Side-chain swaps in a nanobody against Transfer Agent

The target is Transfer Agent, from Hyphomicrobiales.

Target sequence: MANRLRGEVEAVLDGERRTLCLTLGALAELETALKADDLGALARRFGEGRLKAREAIAVIGAGLRGAGQAVGDDEVAAMRIDGGAAGFVRLVGQLLEATFEGGEA

Starting nanobody, numbered sequentially along the chain: QVQLQESGGGLVQAGGSLRLSCAASGTTFRISLIGWYRQAPGKERELVAGIFSGGLAFYADSVKSRFTISRDNAKNTVYLQMNSLKPEDTAVYYCAARDEDSLEYGYWGQGTQVTVSS

Structure prediction before any mutation:
């Protein structure tokens, strides 16, 4: 897909192309939903290979809402992506990387 | 299809420093994460630090503030700077890599020995 603004990620969910972005508001939602003390802990858990389905749903839902979609996490839980579980892992990783880019390159 | 080669291990006195390198080659375009694991004799392998392809880094609590992971994308190389080394850091250190669509590290180097003497 074409390059978008920094922090945006695109995915095909239920056959439709959608934009996701973990805006500051989306990050605030995630801190509340995941009861995480900071969002760096989320990146560490993901890097350690520890990602629960509820965490993936919360991240993806917050990303969709951050990009302007009025979807709830119950709707996200029912969505399909190419590659199934592996596709969701890729999407979560892309969102985290786009949000917390370290500035190397 | 992805090969990882560690270097930089050795013997060092407590309080000293070492820098490990992990050179990645092959079909690396799908690699989203490179990490450093270590394994001491009789212990399970543990992740000590990792870095995403975009530079986001994370650390185990036991090495936080003493170890720094970094990457040079032009060289496909990841570095682990280990400062204030303790005898407890003695282990074989392994570089490992993970595809973007997996939660598990599927590619491993052969390991490099780090020995910290008191």
């Amino acid at each position: 897909m074409a390059n978008r603004l920094r922090g945006e990620v695109e995915a095909v969910l239920d056959g439709e192309r959608r934009t996701l972005c973990l805006t500051l508001g989306a990050l605030a939602e995630l801190e509340t939903a995941l009861k995480a003390d900071d969002l760096g802990a989320l990146a560490r858990r993901f890097g350690e290979g520890r990602l629960k389905a509820r965490e993936a749903i919360a991240v993806i839902g917050a990303g969709l809402r951050g990009a302007g979609q009025a979807v709830g996490d119950d709707e996200v839980a029912a969505m399909r992506i190419d590659g199934g579980a592996a596709g969701f892992v890729r999407l979560v990783g892309q969102l985290l990387e786009a949000t917390f880019e370290g500035g190397e390159a | 299809q992805v090969q990882l080669q560690e270097s930089g291990g050795g013997l060092v006195q407590a309080g000293g420093s070492l820098r490990l390198s992990c050179a990645a080659s092959g079909t690396t375009f799908r690699i989203s994460l490179i990490g450093w694991y270590r394994q001491a004799p009789g212990k399970e392998r543990e992740l000590v630090a990792g870095i995403f392809s975009g530079g986001l880094a994370f650390y185990a609590d036991s090495v936080k503030s003493r170890f720094t992971i970094s990457r040079d994308n032009a060289k496909n190389t990841v570095y682990l700077q280990m400062n204030s080394l303790k005898p407890e850091d003695t282990a074989v250190y392994y570089c490992a890599a993970r595809d973007e669509d997996s939660l598990e590290y599927g590619y491993w180097g052969q390991g490099t020995q780090v020995t910290v003497s008191s």

All structures and binding effects described here are predicted by computation, and none has been measured.

Step 1. What happens when the binder's CDR1 takes the swap L33→Y?

Prediction: The design ranks far worse than the start. L33 only grazes target G47, and with tyrosine there the nanobody cannot be placed reliably on the target. A large aromatic ring may not fit where leucine sits, though there is no dependable model to show it. The starting sequence remains the working design.

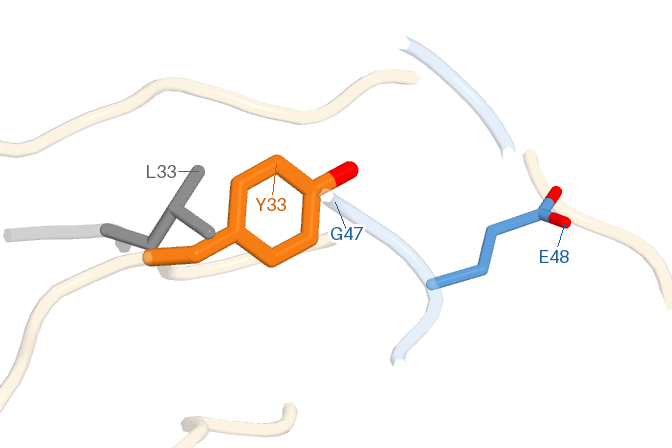
L33→Y beside target G47 and E48, with the old side chain in gray, the new one in orange and target residues in blue. Dashes in these pictures mark polar contacts in a single prediction; the text goes by what most predictions agree on, which may be fewer bonds.

Step 2. How does the design respond to L103→R in CDR3?

Prediction: It ranks about the same. Binder L103 lies against target F46, G49, L51 and V89, a largely nonpolar patch. Arginine keeps the V89 contact and trades the rest for a hydrogen bond to the G49 backbone. That bond may offset the lost packing, and the swap is not kept.

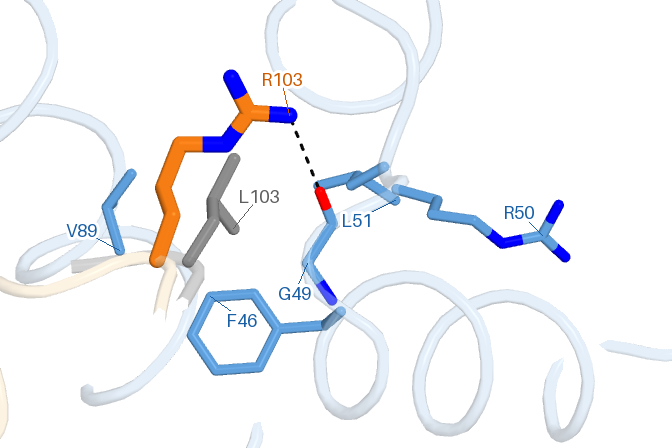
L103→R with target F46, G49, R50, L51 and V89.

Step 3. What does S53→Y do in CDR2?

Prediction: It is predicted to weaken binding. Binder S53 hydrogen-bonds to target E97 through both backbone and side chain, whereas tyrosine simply rests against it. In CDR3, binder L103 gains target A86 but leaves F46 and G49, and binder E100 leaves target R90. The bulky ring may shift how the whole nanobody sits. Serine stays.

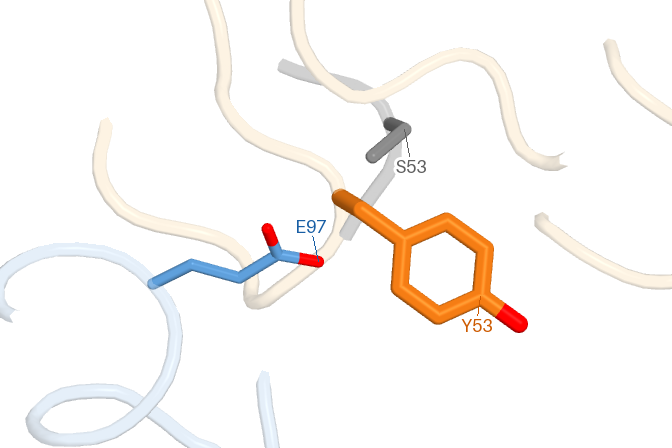
S53→Y next to target E97.

Step 4. How does Y59→W, also in CDR2, compare with the working design?

Prediction: The calculation has no clear preference. Binder Y59 makes only glancing contact with target R44, while tryptophan lies against target E104. That residue is near the end of the chain, where a contact may be worth little. The swap is set aside.

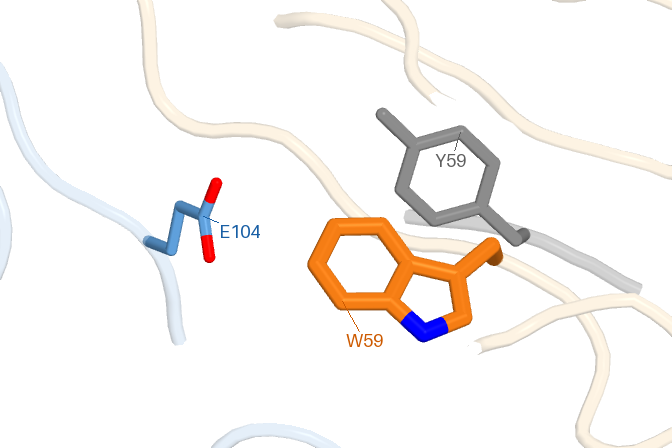
Y59→W with target E104.

Step 5. What follows from the CDR2 swap F58→M?

Prediction: Predicted binding is essentially unchanged. Methionine covers target R44 and G47 as phenylalanine does, suggesting that a flexible nonpolar chain can stand in for the ring. Binder L33 gains contact with target G47, but binder R98 loses its hydrogen bond there. Target R44 loses its salt bridge to binder D61 and has the like-charged binder K64 nearby. F58 is retained.

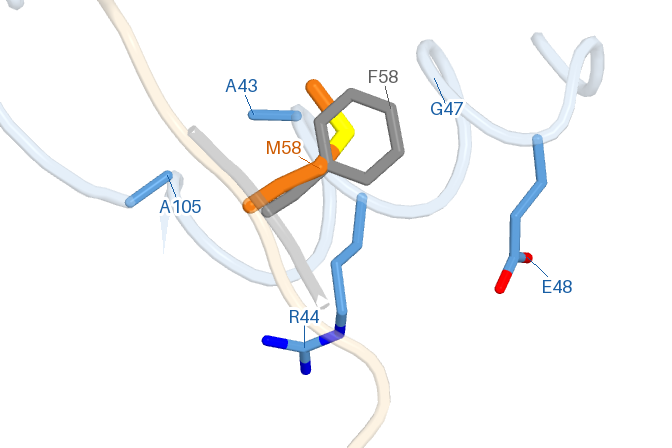
F58→M among target A43, R44, G47 and E48.

Step 6. What is the effect of making I51→R and F52→V together in CDR2?

Prediction: The pair is strongly disfavored by the calculation. Binder I51 has no consistent contact with the target, while F52 sits against target F46 and E97. With both swaps, no reliable complex emerges. Valine may be too small to replace the ring, or arginine may disturb the nanobody's own packing, but this step cannot separate the two. Neither is kept.

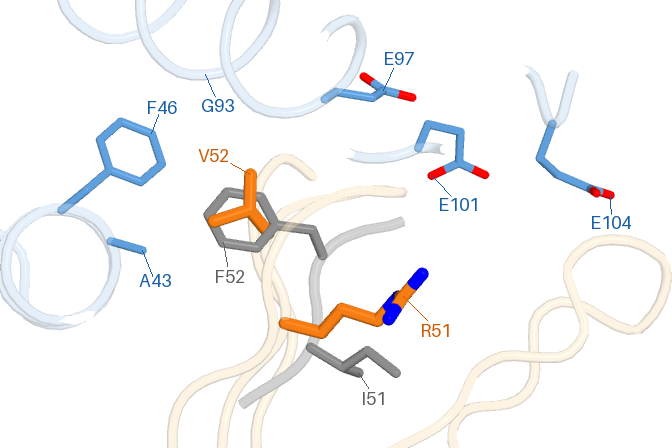
I51→R and F52→V near target A43, F46, G93 and E97.

Step 7. What happens when CDR1 takes L33→I?

Prediction: The design ranks better. Where leucine only brushes target G47, isoleucine packs against target F46. The two side chains are equal in size, but isoleucine branches nearer the backbone, which probably presents its nonpolar surface to the ring without the bulk of tyrosine. I33 joins the working design.

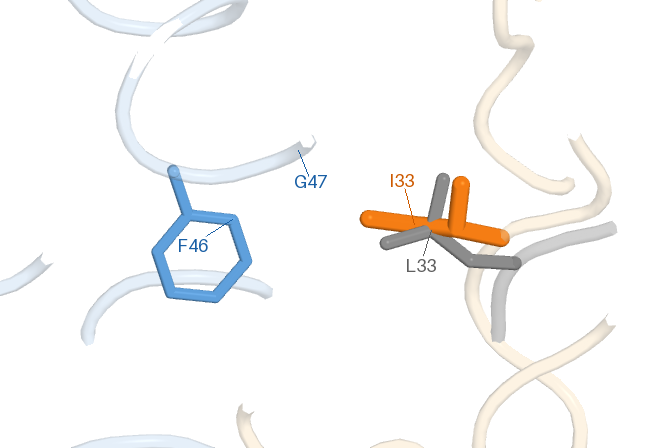
L33→I beside target F46 and G47.

Step 8. How does this working design respond to G54→S in CDR2?

Prediction: Its ranking hardly moves. Binder G54 has only marginal contact with target E97 in the current model. Serine lies against E97 and forms a backbone hydrogen bond to it. The contacts do not explain why the closer fit brings no gain, and the swap is not carried forward.

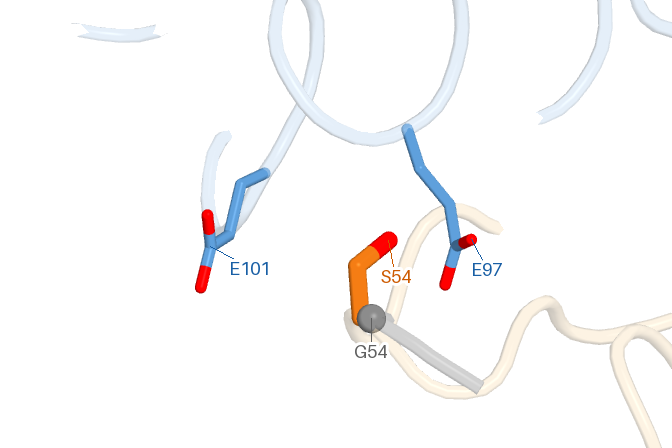
G54→S with target E97 and E101.

Step 9. What does L56→I do in CDR2?

Prediction: The calculation disfavors it. Binder L56 rests on target F100, and isoleucine touches both F100 and target E97, so no lost contact accounts for the result. Leucine's shape may simply suit this spot better, even though the same exchange helps at binder position 33. L56 stays.

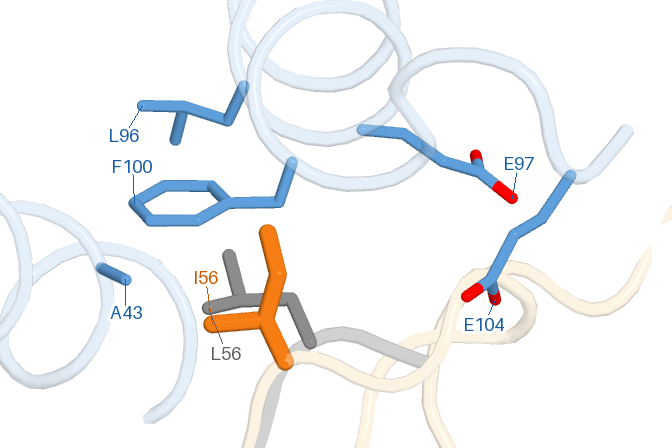
L56→I among target A43, L96, E97 and F100.

Step 10. How does the CDR2 swap S53→T fare?

Prediction: It ranks level with the working design. Serine's hydrogen bonds to target E97 disappear, and threonine makes only faint contact there. Those bonds therefore seem dispensable, which points to bulk as the likelier trouble with tyrosine in step 3. The swap is not adopted.

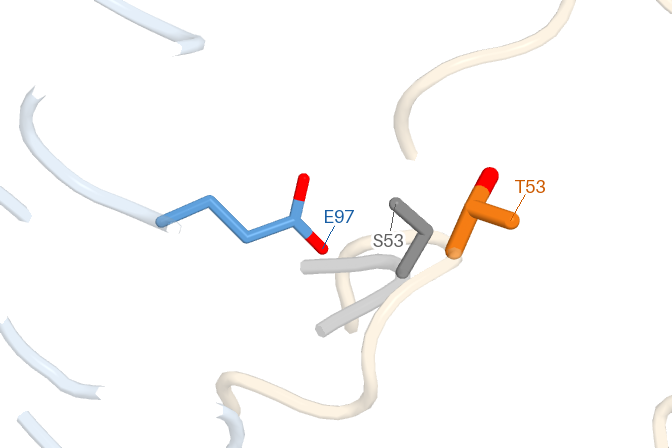
S53→T next to target E97.

Step 11. What follows from S102→G in CDR3?

Prediction: Binding is predicted to weaken. Binder S102 just reaches target V89, and glycine has no lasting contact. Its neighbors lose more: binder E100 comes off target R90, and binder L103 comes off target F46 and G49. Glycine allows extra backbone freedom, so it may loosen a loop shape that serine supports. Serine is retained.

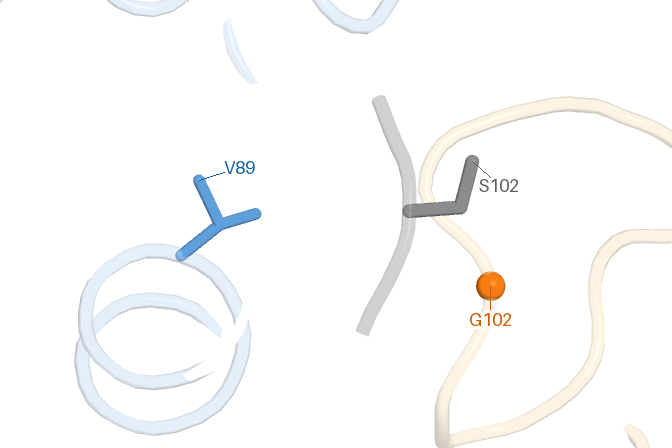
S102→G near target V89.

Step 12. What is the effect of Y59→S in CDR2?

Prediction: The swap is neither favored nor disfavored. Tyrosine and serine both have only a slight contact with target R44. Since tryptophan is also neutral here, side-chain size at binder position 59 appears to matter little. The working design is unchanged.

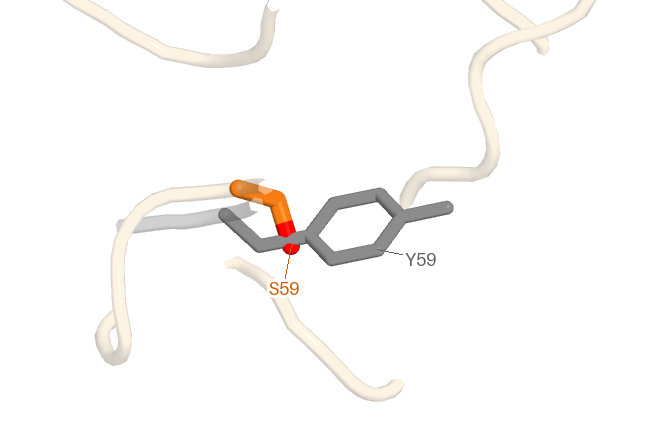
Y59→S, with no target residue close enough to be drawn.

Step 13. How does R98→M in CDR3 compare with the working design?

Prediction: The two rank about equally. Binder R98 lies against target F46 and hydrogen-bonds to the backbone of F46 and G47, whereas methionine only packs against G47. Binder L56 gains target L96, and binder L103 trades target F46 and G49 for R90. Binder E100 leaves target R90 and nears the like-charged target E97.

The contacts do not make clear why so much rearrangement evens out. The CDR3 losses of step 11 recur here without a penalty, so they cannot alone be decisive. R98 stays.

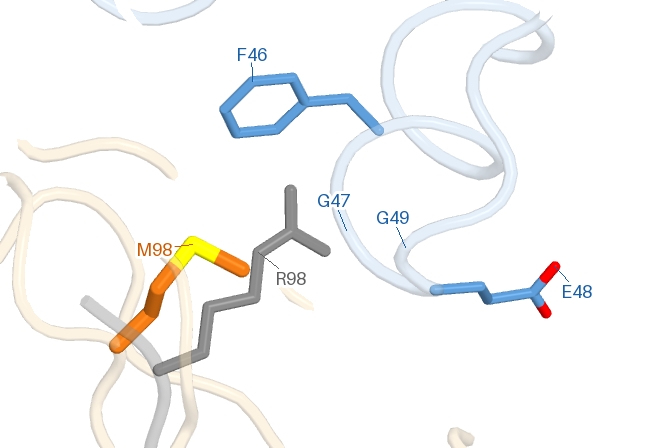
R98→M with target F46, G47, E48 and G49.

Step 14. What happens when CDR2 takes A57→P?

Prediction: The swap is predicted to strengthen binding. Binder A57 has no stable contact, but proline meets target F100. Binder F52 also gains target A43, and binder L56 gains target L39 and L96, although binder L103 loses target L51. Proline restricts the backbone and may hold CDR2 in a shape that seats its nonpolar residues against the target's helices. P57 joins I33 in the working design.

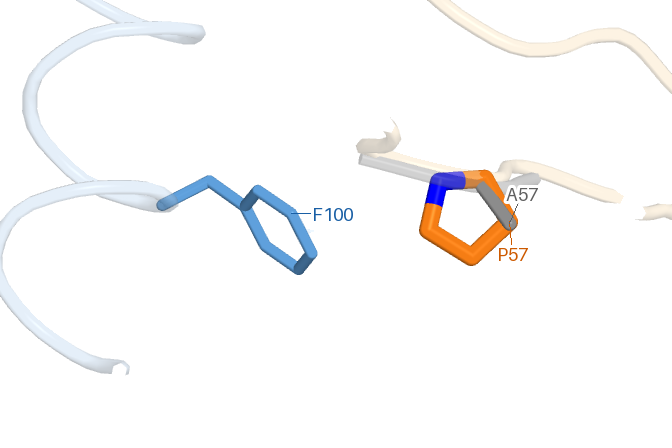
A57→P beside target F100.

Step 15. What does E100→P do in the binder's CDR3?

Prediction: The design ranks worse. Proline touches target R90 as glutamate does, but has no negative charge to complement it. Binder L103 regains target L51, while binder L56 loses target L39 and binder P57 loses target F100. Either the missing charge or a stiffened loop that tilts the binder could be responsible. Glutamate is kept.

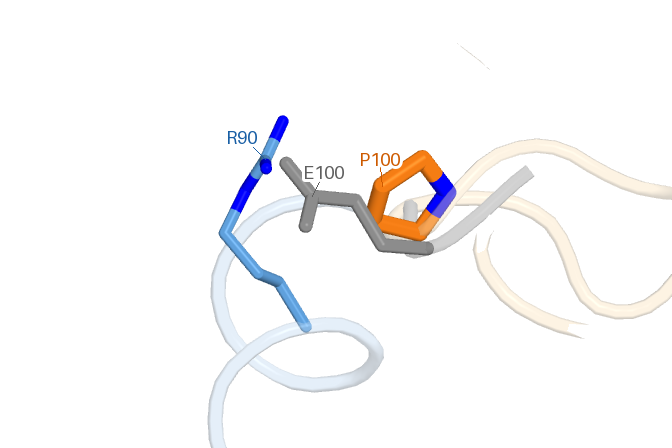
Binder E100→P next to target R90.

Step 16. How do S53→K and G54→S fare together in CDR2?

Prediction: The pair is favored by the calculation. At binder position 53, a hydrogen bond to target E97 gives way to a light touch from lysine. At position 54, serine keeps glycine's backbone hydrogen bond to E97, adds one from its side chain, and packs against target E97 and E101.

Lysine's positive charge may also suit this acidic stretch. G54→S alone is neutral in an earlier working design and lysine is not tested alone, so neither can take the credit. Both are carried forward.

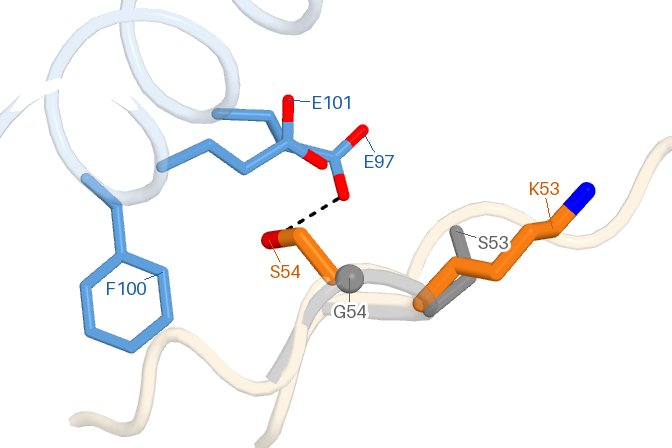
S53→K and G54→S with target E97, F100 and E101.

Step 17. What follows from F52→R in CDR2?

Prediction: This swap is predicted to weaken binding greatly. Binder F52 lies against target A43, F46 and E97, bridging two helices, and with arginine the model finds no trustworthy arrangement. A flexible, charged chain is probably a poor substitute for a broad nonpolar ring. Step 6, which also removes the ring, fits that reading. F52 stays.

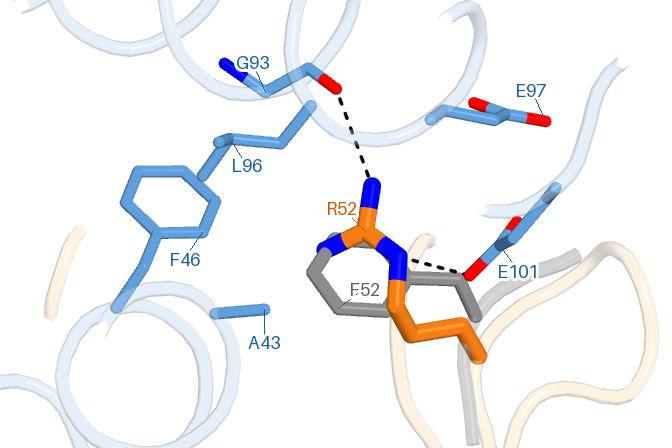
F52→R among target A43, F46, G93, L96 and E97.

Step 18. How does the design respond to S102→P in CDR3?

Prediction: It ranks worse. The slight contact of binder S102 with target V89 disappears, binder R98 and L103 both stop packing against target F46, and binder E100 leaves target R90. With flexible glycine and rigid proline both disfavored, serine seems to support a particular loop shape. The swap is dropped.

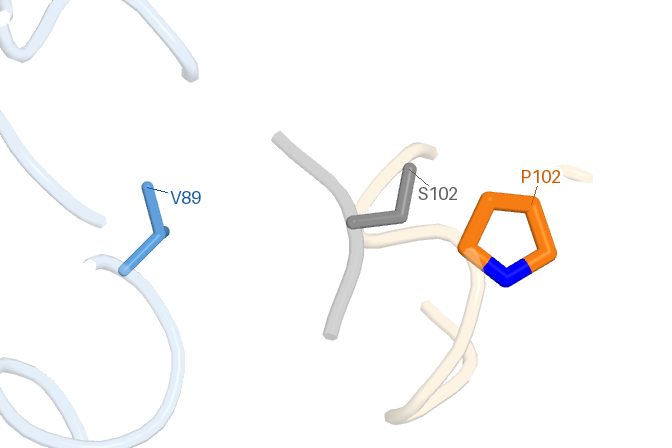
S102→P near target V89.

The best design overall is the working design from step 16. It carries L33→I, S53→K, G54→S and A57→P, ranks far better than the start, and has a confidently predicted interface.

Final sequence: QVQLQESGGGLVQAGGSLRLSCAASGTTFRISIIGWYRQAPGKERELVAGIFKSGLPFYADSVKSRFTISRDNAKNTVYLQMNSLKPEDTAVYYCAARDEDSLEYGYWGQGTQVTVSS

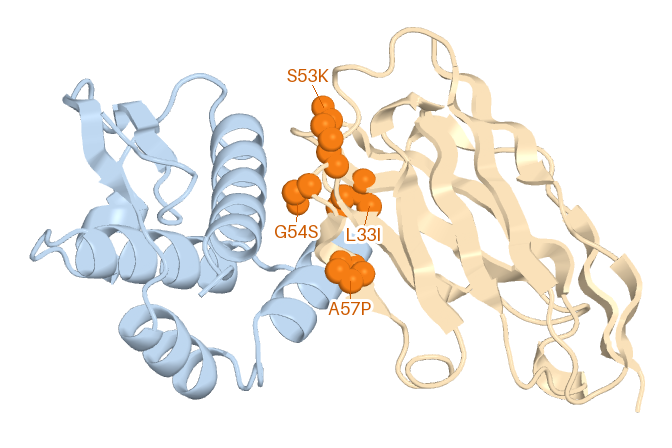
The whole final complex, with the target in pale blue, the binder in pale orange and the side chains that differ from the start as orange spheres.

The predictions favor a binder that covers target F46 and the neighboring helical surface with well-fitted nonpolar side chains. That means isoleucine at binder position 33, phenylalanine at 52, and leucine at 56, which reaches target L39, A43, L96 and F100. Proline is favored at binder position 57, perhaps for shaping the loop, since its own contact with target F100 does not persist in the final model. Binder position 58 accepts phenylalanine or methionine.

Around this core, the calculation favors polar partners for the target's charges. Binder K53 and S54 are favored as a pair beside target E97 and E101. Binder E100 and D101 meet target R90, the aspartate through a salt bridge, and framework D61 pairs with target R44. Binder R98 and Y105 hydrogen-bond to the target backbone around G47. Some contacts are replaceable, since the binder tolerates methionine at 98 and arginine at 103, and its peripheral position 59 accepts both large and small residues.

The predictions argue against tyrosine at binder position 33 or 53, loss of the ring at 52, isoleucine at 56, proline at 100, and glycine or proline at 102.